Biochemist: How can a small helical binder suit a surface that mixes charged side chains, costly to strip of water, with exposed hydrophobic ones? The target is steroid delta-isomerase from Serratia.

Target: MNHRTLRPEELVQQQLEAHNARDIDAFLACWAEDAQYYQHPDKLLASGKAELREYHIARFREPSLFAERVKRIVVANKVVDQLRVTRNFPNGRGSMDVLVIYEITQGKIARAWITVGPCVVDEGAL

Starting minibinder: SLWSKFSPEEKKVLRKLKAVLDELETNKNATIKESKKKVVKIIKKSKPTKNKFFQKIKKSLTDANPYDILEYLGYIFPKIQ

The two are predicted to dock like this:
């Protein structure tokens, strides 16, 4: 055995860092080929890596994109992140609180559930 | 309010987009992919505008994934009543 298997939280952290580096290939490498991504509880947003790529690629072009980890909880193969995410919206830069539950199976993120709080946009004149 | 800054034609487009959002949120059979197709069609049929903020909305809705569209539309539309 030549490499350690990442703990669930280490994998999720690696995925977060890839997200913040806008490295779509490193980001997707953390996910299972058939991963399922939901808006909690059951609205499917993306199924499989091809749809996960489509879901994230335009977002990775946003100049202010950044997900700050506020808190992390780990229980067995589940990791729960509270994030503060900065995005670029048509009327300016904004932020929102996000909760993501990650389920890790066989060293990959197999499923995830997201809940997004209200968006607060920096006041730009319109 | 932000709503008051849109022309009647722009408001008509935004109401159509809100209907797509409402359907996606309330109909368990509505899909992200089909909702994006509806959004793109609405945007494609809309008249050109000189309102730069409205131009940015249209671009964001065509470039973003459908769920980002839902989240943003929920932000800019006040609840009825």

Structural biologist: Every structure and outcome here is computed rather than measured.

Biochemist: Take p.Asn27Gln/p.Lys33Gln/p.Asn65Phe/p.Tyr67Gln. Binder Lys33 pairs with target Glu51, while binder Tyr67 hydrogen-bonds to target Gln39 and lies against Leu45 and Tyr55.

Structural biologist: This candidate comes out behind the start in the prediction, with no reliable placement. Losing the ring or the salt bridge may contribute.

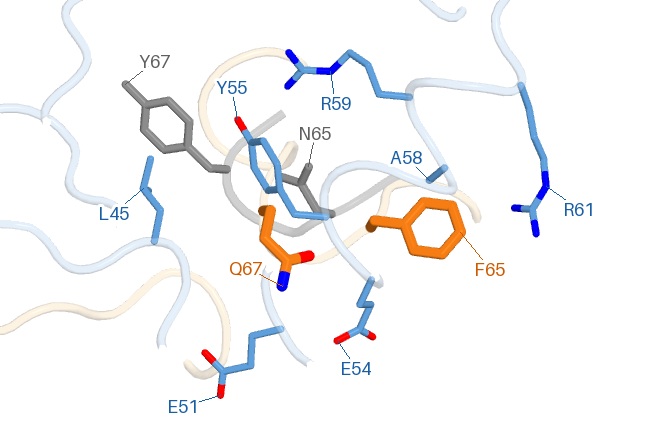
Binder edits p.Tyr67Gln/p.Asn65Phe near target Leu45 and Tyr55, with old side chains gray, new ones orange and target residues blue. In every panel, a dashed line is a polar contact in that particular model; the text counts only contacts that most of the models share.

Biochemist: And p.Asn65Asp/p.Tyr67Gln/p.Glu71Gln/p.Tyr72Phe? Binder Glu71 touches target Val116, and binder Tyr72 meets target Phe89 and Asn91.

Structural biologist: It is predicted to weaken binding. The complex is too uncertain for contacts to explain why.

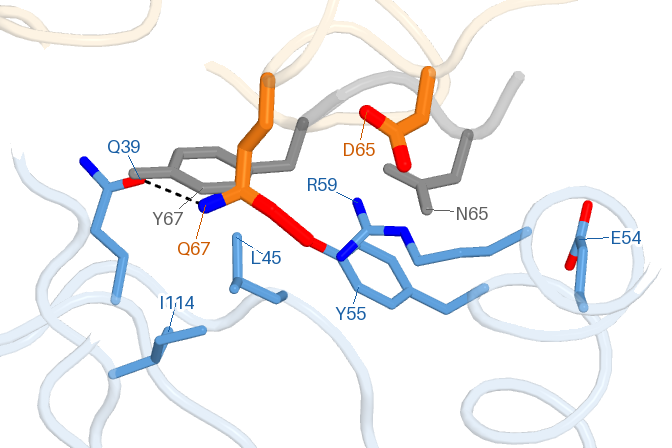
Binder edits p.Tyr67Gln/p.Asn65Asp near target Gln39 and Tyr55.

Biochemist: What about p.Tyr67Phe alone, removing the hydroxyl that bonds to target Gln39?

Structural biologist: It is predicted to strengthen binding and becomes the incumbent, the design that further edits build on. The binder shifts, setting the ring against target Gln39, Lys43, Leu45 and Tyr55. Here, packing seems to outweigh the hydrogen bond.

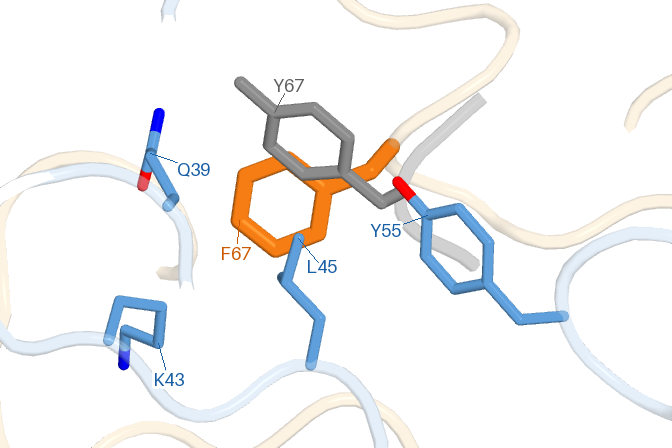
Binder edit p.Tyr67Phe among target Gln39, Lys43, Leu45 and Tyr55.

Biochemist: Then p.Leu2Arg/p.Glu25Asp/p.Asp63Ile/p.Phe67Leu, replacing that ring and three residues that only graze the target?

Structural biologist: The calculation disfavors it. Binder Leu67 retains only target Tyr55, suggesting that leucine covers this patch less well.

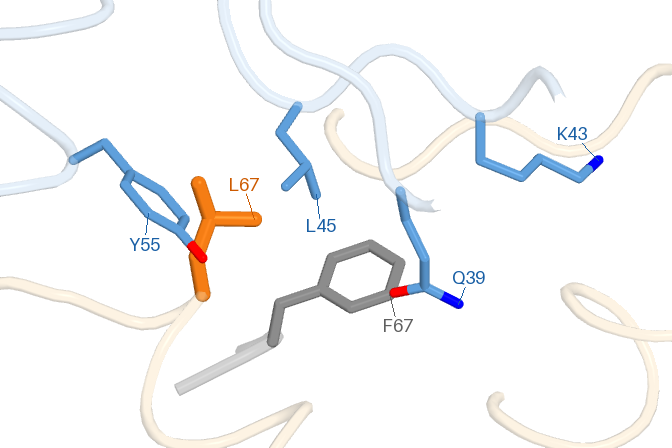
Binder edit p.Phe67Leu near target Leu45 and Tyr55.

Biochemist: And p.Leu21Ser/p.Ile32Gln/p.Tyr75Phe/p.Pro78Ala? Binder Ile32 touches target Leu45, and binder Tyr75 rests on target Cys119 and Val121.

Structural biologist: This candidate is predicted to bind far more tightly and becomes the incumbent. In a shifted pose, binder Phe75 adds target Phe89 and Asn91 through Gly94, and binder Ala78 reaches target Cys119. Ring burial and removing a helical proline may both help, though neither is isolated.

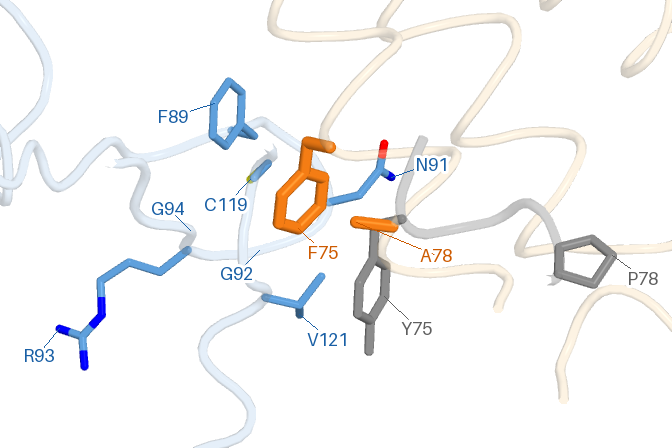
Binder edits p.Tyr75Phe/p.Pro78Ala near target Phe89 and Cys119, with the old binder overlaid on the new pose.

Biochemist: What of p.Ile57Val/p.Asp68Leu/p.Leu70Arg/p.Glu71Ile? Binder Asp68 forms salt bridges with target Arg59 and Arg87, and binder Glu71 shares the latter.

Structural biologist: It comes out far behind in the prediction, without a dependable pose. Hydrophobic replacements probably leave those arginines uncompensated.

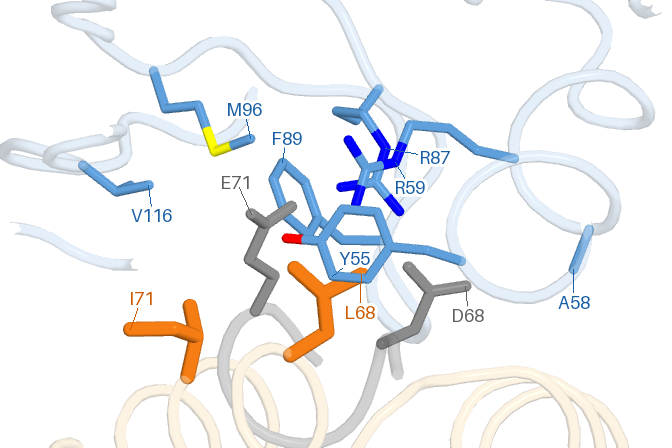
Binder edits p.Glu71Ile/p.Asp68Leu near target Arg59 and Arg87.

Biochemist: And p.Asn27Asp, where the binder's backbone hydrogen-bonds to target Lys43?

Structural biologist: Predicted binding is essentially unchanged, so the incumbent stays. The bond persists, presumably because it needs no particular side chain.

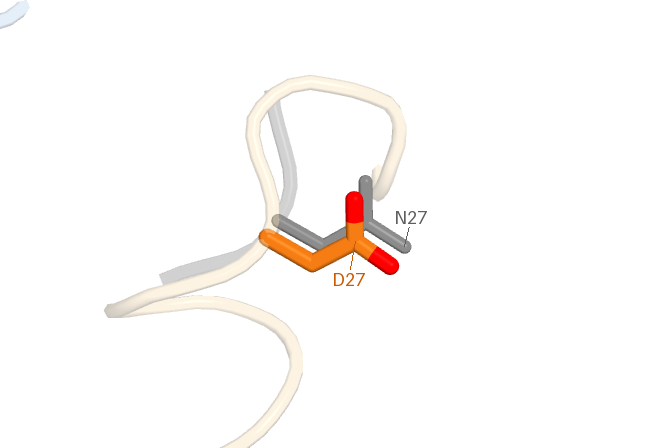
Binder edit p.Asn27Asp, with no target residue close enough to draw.

Biochemist: Consider p.Asn27Gly/p.Lys28His/p.Phe67Val/p.Asp68Thr. Binder Lys28 pairs with target Asp42, and binder Phe67 now lies against target Glu54 and Tyr55.

Structural biologist: It is predicted to bind more weakly. Binder His28 and Thr68 form no salt bridges, and Val67 keeps only target Tyr55. Any of these losses could matter.

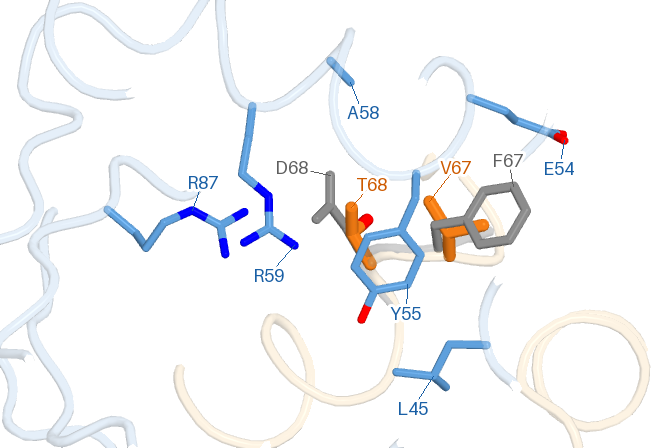
Binder edits p.Phe67Val/p.Asp68Thr near target Tyr55, Arg59 and Arg87.

Biochemist: And p.Glu25Leu/p.Gln32Phe/p.Tyr72Met/p.Phe75His? Both original binder rings touch target Phe89.

Structural biologist: The calculation strongly disfavors it. Binder His75 keeps only target Cys119 and Val121, so a smaller, polar ring may fit poorly.

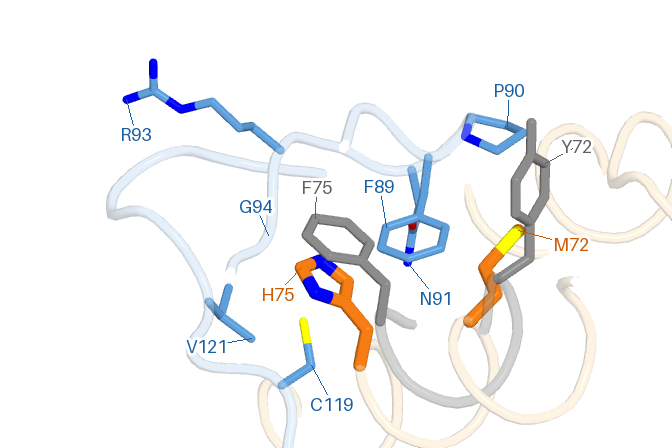
Binder edits p.Phe75His/p.Tyr72Met near target Phe89 and Val121.

Biochemist: How about p.Glu25Asp/p.Ala30Ser/p.Asn65His/p.Ala78Thr? Binder Asn65 bonds to target Glu54's backbone and touches Ala58.

Structural biologist: It falls behind in the prediction. Binder His65 merely brushes target Glu54, which also loses its salt bridge to binder Lys33, possibly loosening this edge.

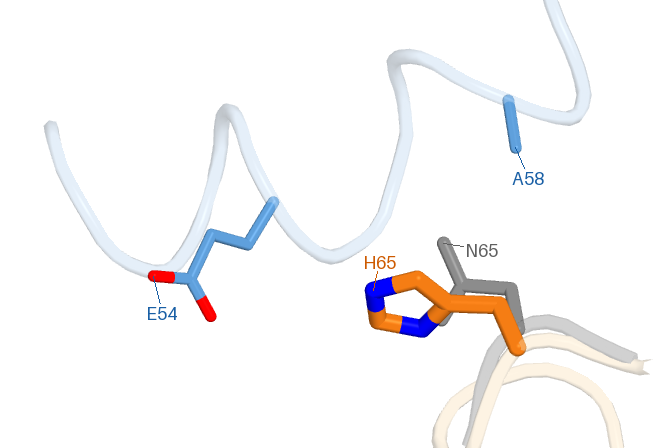
Binder edit p.Asn65His beside target Glu54 and Ala58.

Biochemist: And p.Ile57Thr/p.Ser60Tyr/p.Asn65Ile/p.Phe75Thr? Binder Ser60 hydrogen-bonds to target Asn91, which binder Phe75 also touches.

Structural biologist: Predicted binding is much weaker. The binder shifts, and its Thr75 bonds to target Asn91 but misses Phe89 and Gly92 through Gly94. Threonine is probably too small.

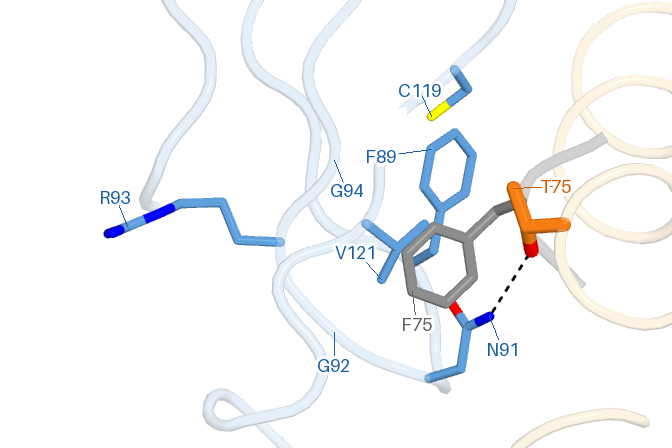
Binder edit p.Phe75Thr near target Phe89 and Asn91.

Biochemist: What about p.Ser4Asp/p.Ala30Glu/p.Phe53Asp/p.Lys79Ser? Binder Phe53 grazes target Asn91, whose backbone bonds to binder Lys79.

Structural biologist: The calculation favors it, making it the incumbent. Binder Asp53 and Leu2 meet target Leu126, and binder Lys56 bonds to target Ala125's backbone. Holding the target's tail may explain the joint gain.

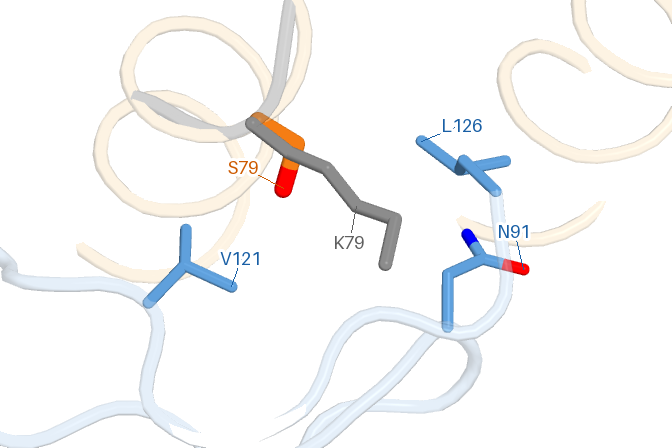
Binder edit p.Lys79Ser near target Asn91, Val121 and Leu126.

Biochemist: And p.Asp68Gln alone, at the acid facing target Arg59 and Arg87?

Structural biologist: It is predicted to weaken binding greatly. Binder Gln68 loses both salt bridges and only skims target Ala58. This single edit suggests that the arginines need a short, negatively charged partner.

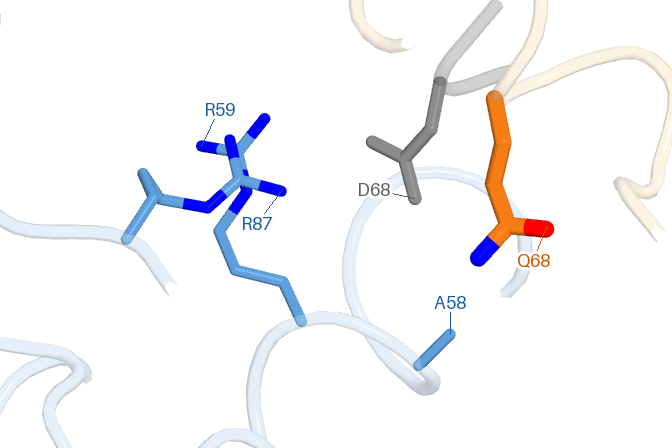
Binder edit p.Asp68Gln near target Ala58, Arg59 and Arg87.

Biochemist: Then p.Leu2Asn/p.Gln32Ile/p.Gly74Tyr/p.Phe75Tyr? Binder Gly74 hardly reaches target Cys119, while binder Phe75 sits against it.

Structural biologist: It lands far behind in the prediction. Binder Tyr75 keeps the ring's contacts, but Tyr74 makes only glancing ones, and hydrogen bonds to target Gln39 and Ala125 disappear. Bulk replacing glycine might be responsible.

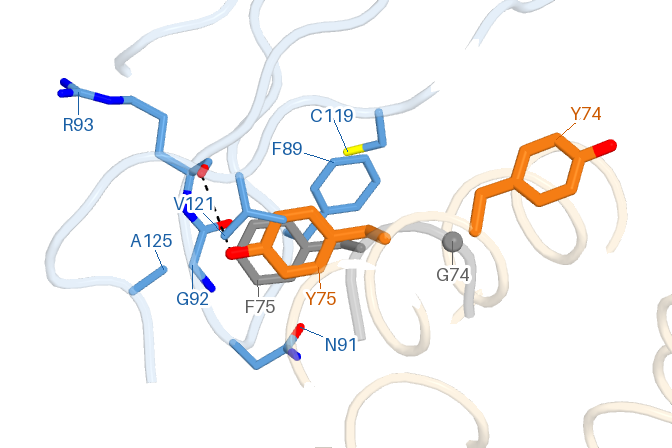
Binder edits p.Phe75Tyr/p.Gly74Tyr near target Gly92 and Cys119.

Biochemist: And p.Glu25Arg/p.Glu30Ala/p.Phe67Tyr/p.Phe75Tyr? Both glutamates bond through their backbones, while the rings touch target Tyr55 and Phe89 respectively.

Structural biologist: The prediction is about level, and the incumbent remains. Both tyrosines preserve the packing and add hydrogen bonds, so hydroxyls appear tolerable in this pose.

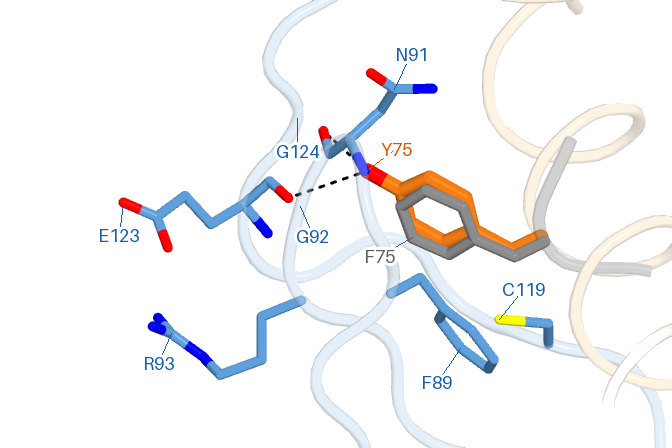
Binder edit p.Phe75Tyr near target Asn91 and Glu123.

Biochemist: What of p.Leu24Phe/p.Phe67Gln/p.Tyr72Met/p.Phe75His? Binder Leu24's backbone bonds to target Lys43, and the three rings cover patches around target Tyr55 and Phe89.

Structural biologist: It is heavily disfavored by the calculation. The pose moves, that bond disappears, and binder His75 loses target Gly92 through Gly94. Reduced aromatic packing probably contributes.

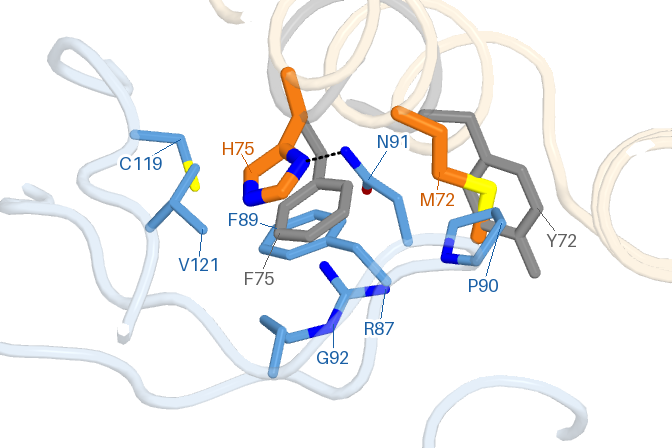
Binder edits p.Phe75His/p.Tyr72Met near target Phe89 and Asn91.

Biochemist: And p.Leu2Val/p.Asp53Asn/p.Tyr72Met/p.Phe75Gln? The first two positions touch target Leu126, the others target Phe89.

Structural biologist: This candidate is predicted to bind more weakly. Binder Met72 retains target Phe89 and Pro90, but binder Gln75 keeps only target Asn91 and Cys119. Its new hydrogen bond seems a poor trade for a ring.

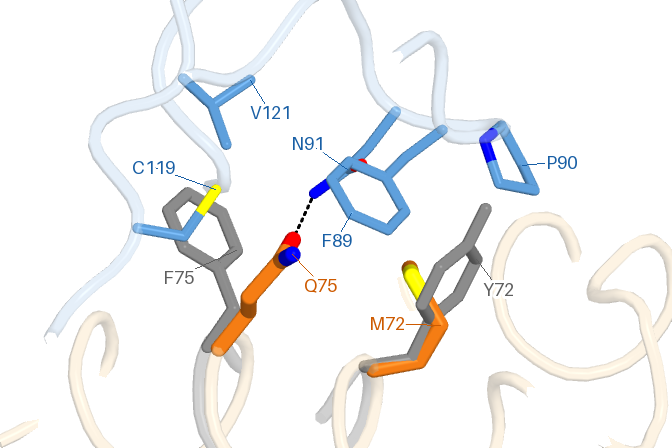
Binder edits p.Phe75Gln/p.Tyr72Met near target Phe89 and Asn91, with the old binder overlaid on the new pose.

Biochemist: How about p.Glu25Ser/p.Lys28His/p.Tyr72Val/p.Phe75Met? That replaces target Asp42's salt-bridge partner and both rings on target Phe89.

Structural biologist: It comes out behind in the prediction. Binder Val72 loses target Pro90, and binder Met75 misses target Asn91 through Gly94. Hydrophobicity alone may not suffice, although the salt bridge goes too.

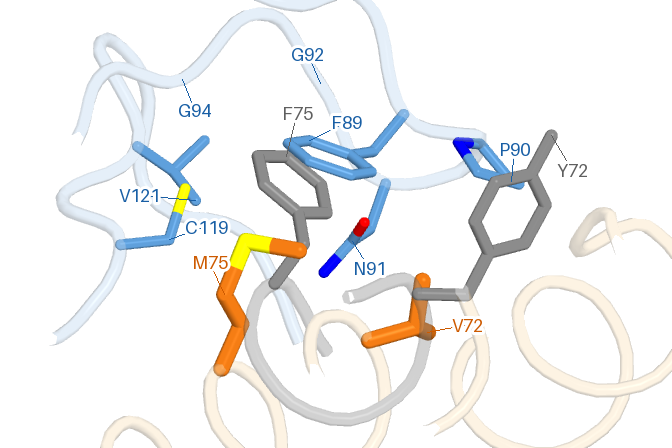
Binder edits p.Phe75Met/p.Tyr72Val near target Phe89 and Pro90.

Biochemist: And p.Glu9Ser/p.Leu24Met/p.Glu30Ala/p.Asn65Asp? Binder Leu24 and Glu30 bond through their backbones to target Lys43, and binder Asn65 now just brushes target Glu54 and Ala58.

Structural biologist: It is predicted to strengthen binding and becomes the incumbent. Binder Met24 adds a backbone bond to target Gln39, binder Asp65 settles against target Ala58, and binder Glu71 reaches target Val116. These adjustments may act together.

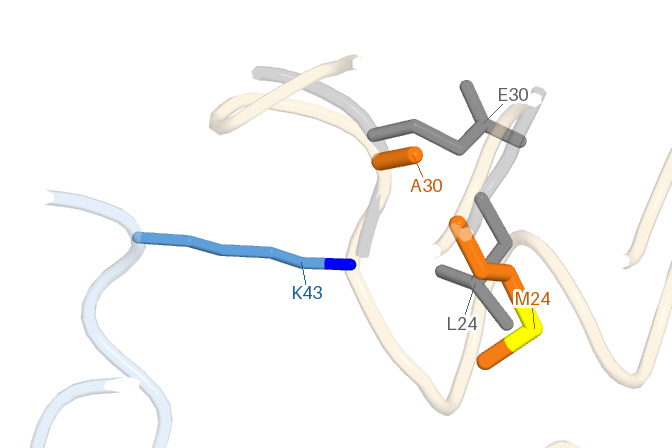
Binder edits p.Leu24Met/p.Glu30Ala near target Lys43.

Biochemist: Which design leads overall?

Structural biologist: That one, which is predicted to bind far more tightly than the start.

Final sequence: SLWDKFSPSEKKVLRKLKAVSDEMETNKNATQKESKKKVVKIIKKSKPTKNKDFQKIKKSLTDADPFDILEYLGFIFASIQ

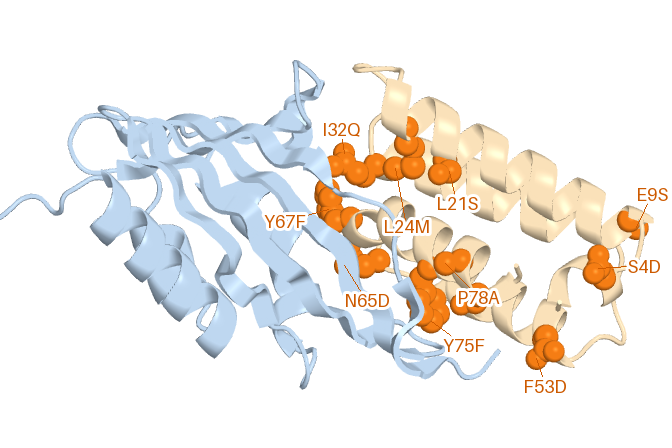
The final complex, with the target pale blue, the binder pale orange and side chains that differ from the start as orange spheres.

Biochemist: So what does this target want?

Structural biologist: The predictions favor a binder helix presenting both acids and aromatic rings. Binder Asp68, facing target Arg59 and Arg87, has the clearest support, with binder Glu71 alongside. Binder positions 67 and 75 suit phenylalanine, or apparently tyrosine, the first against target Tyr55 and the second among target Phe89, Cys119 and Val121. Binder Tyr72 covers target Phe89 and Pro90, though its contribution is never isolated.

Around that core, the favored designs keep backbone bonds to target Gln39 and Lys43, and contact with target Leu126. The predictions argue against neutralizing binder Asp68 and, less directly, against exchanging those rings for smaller polar or aliphatic side chains.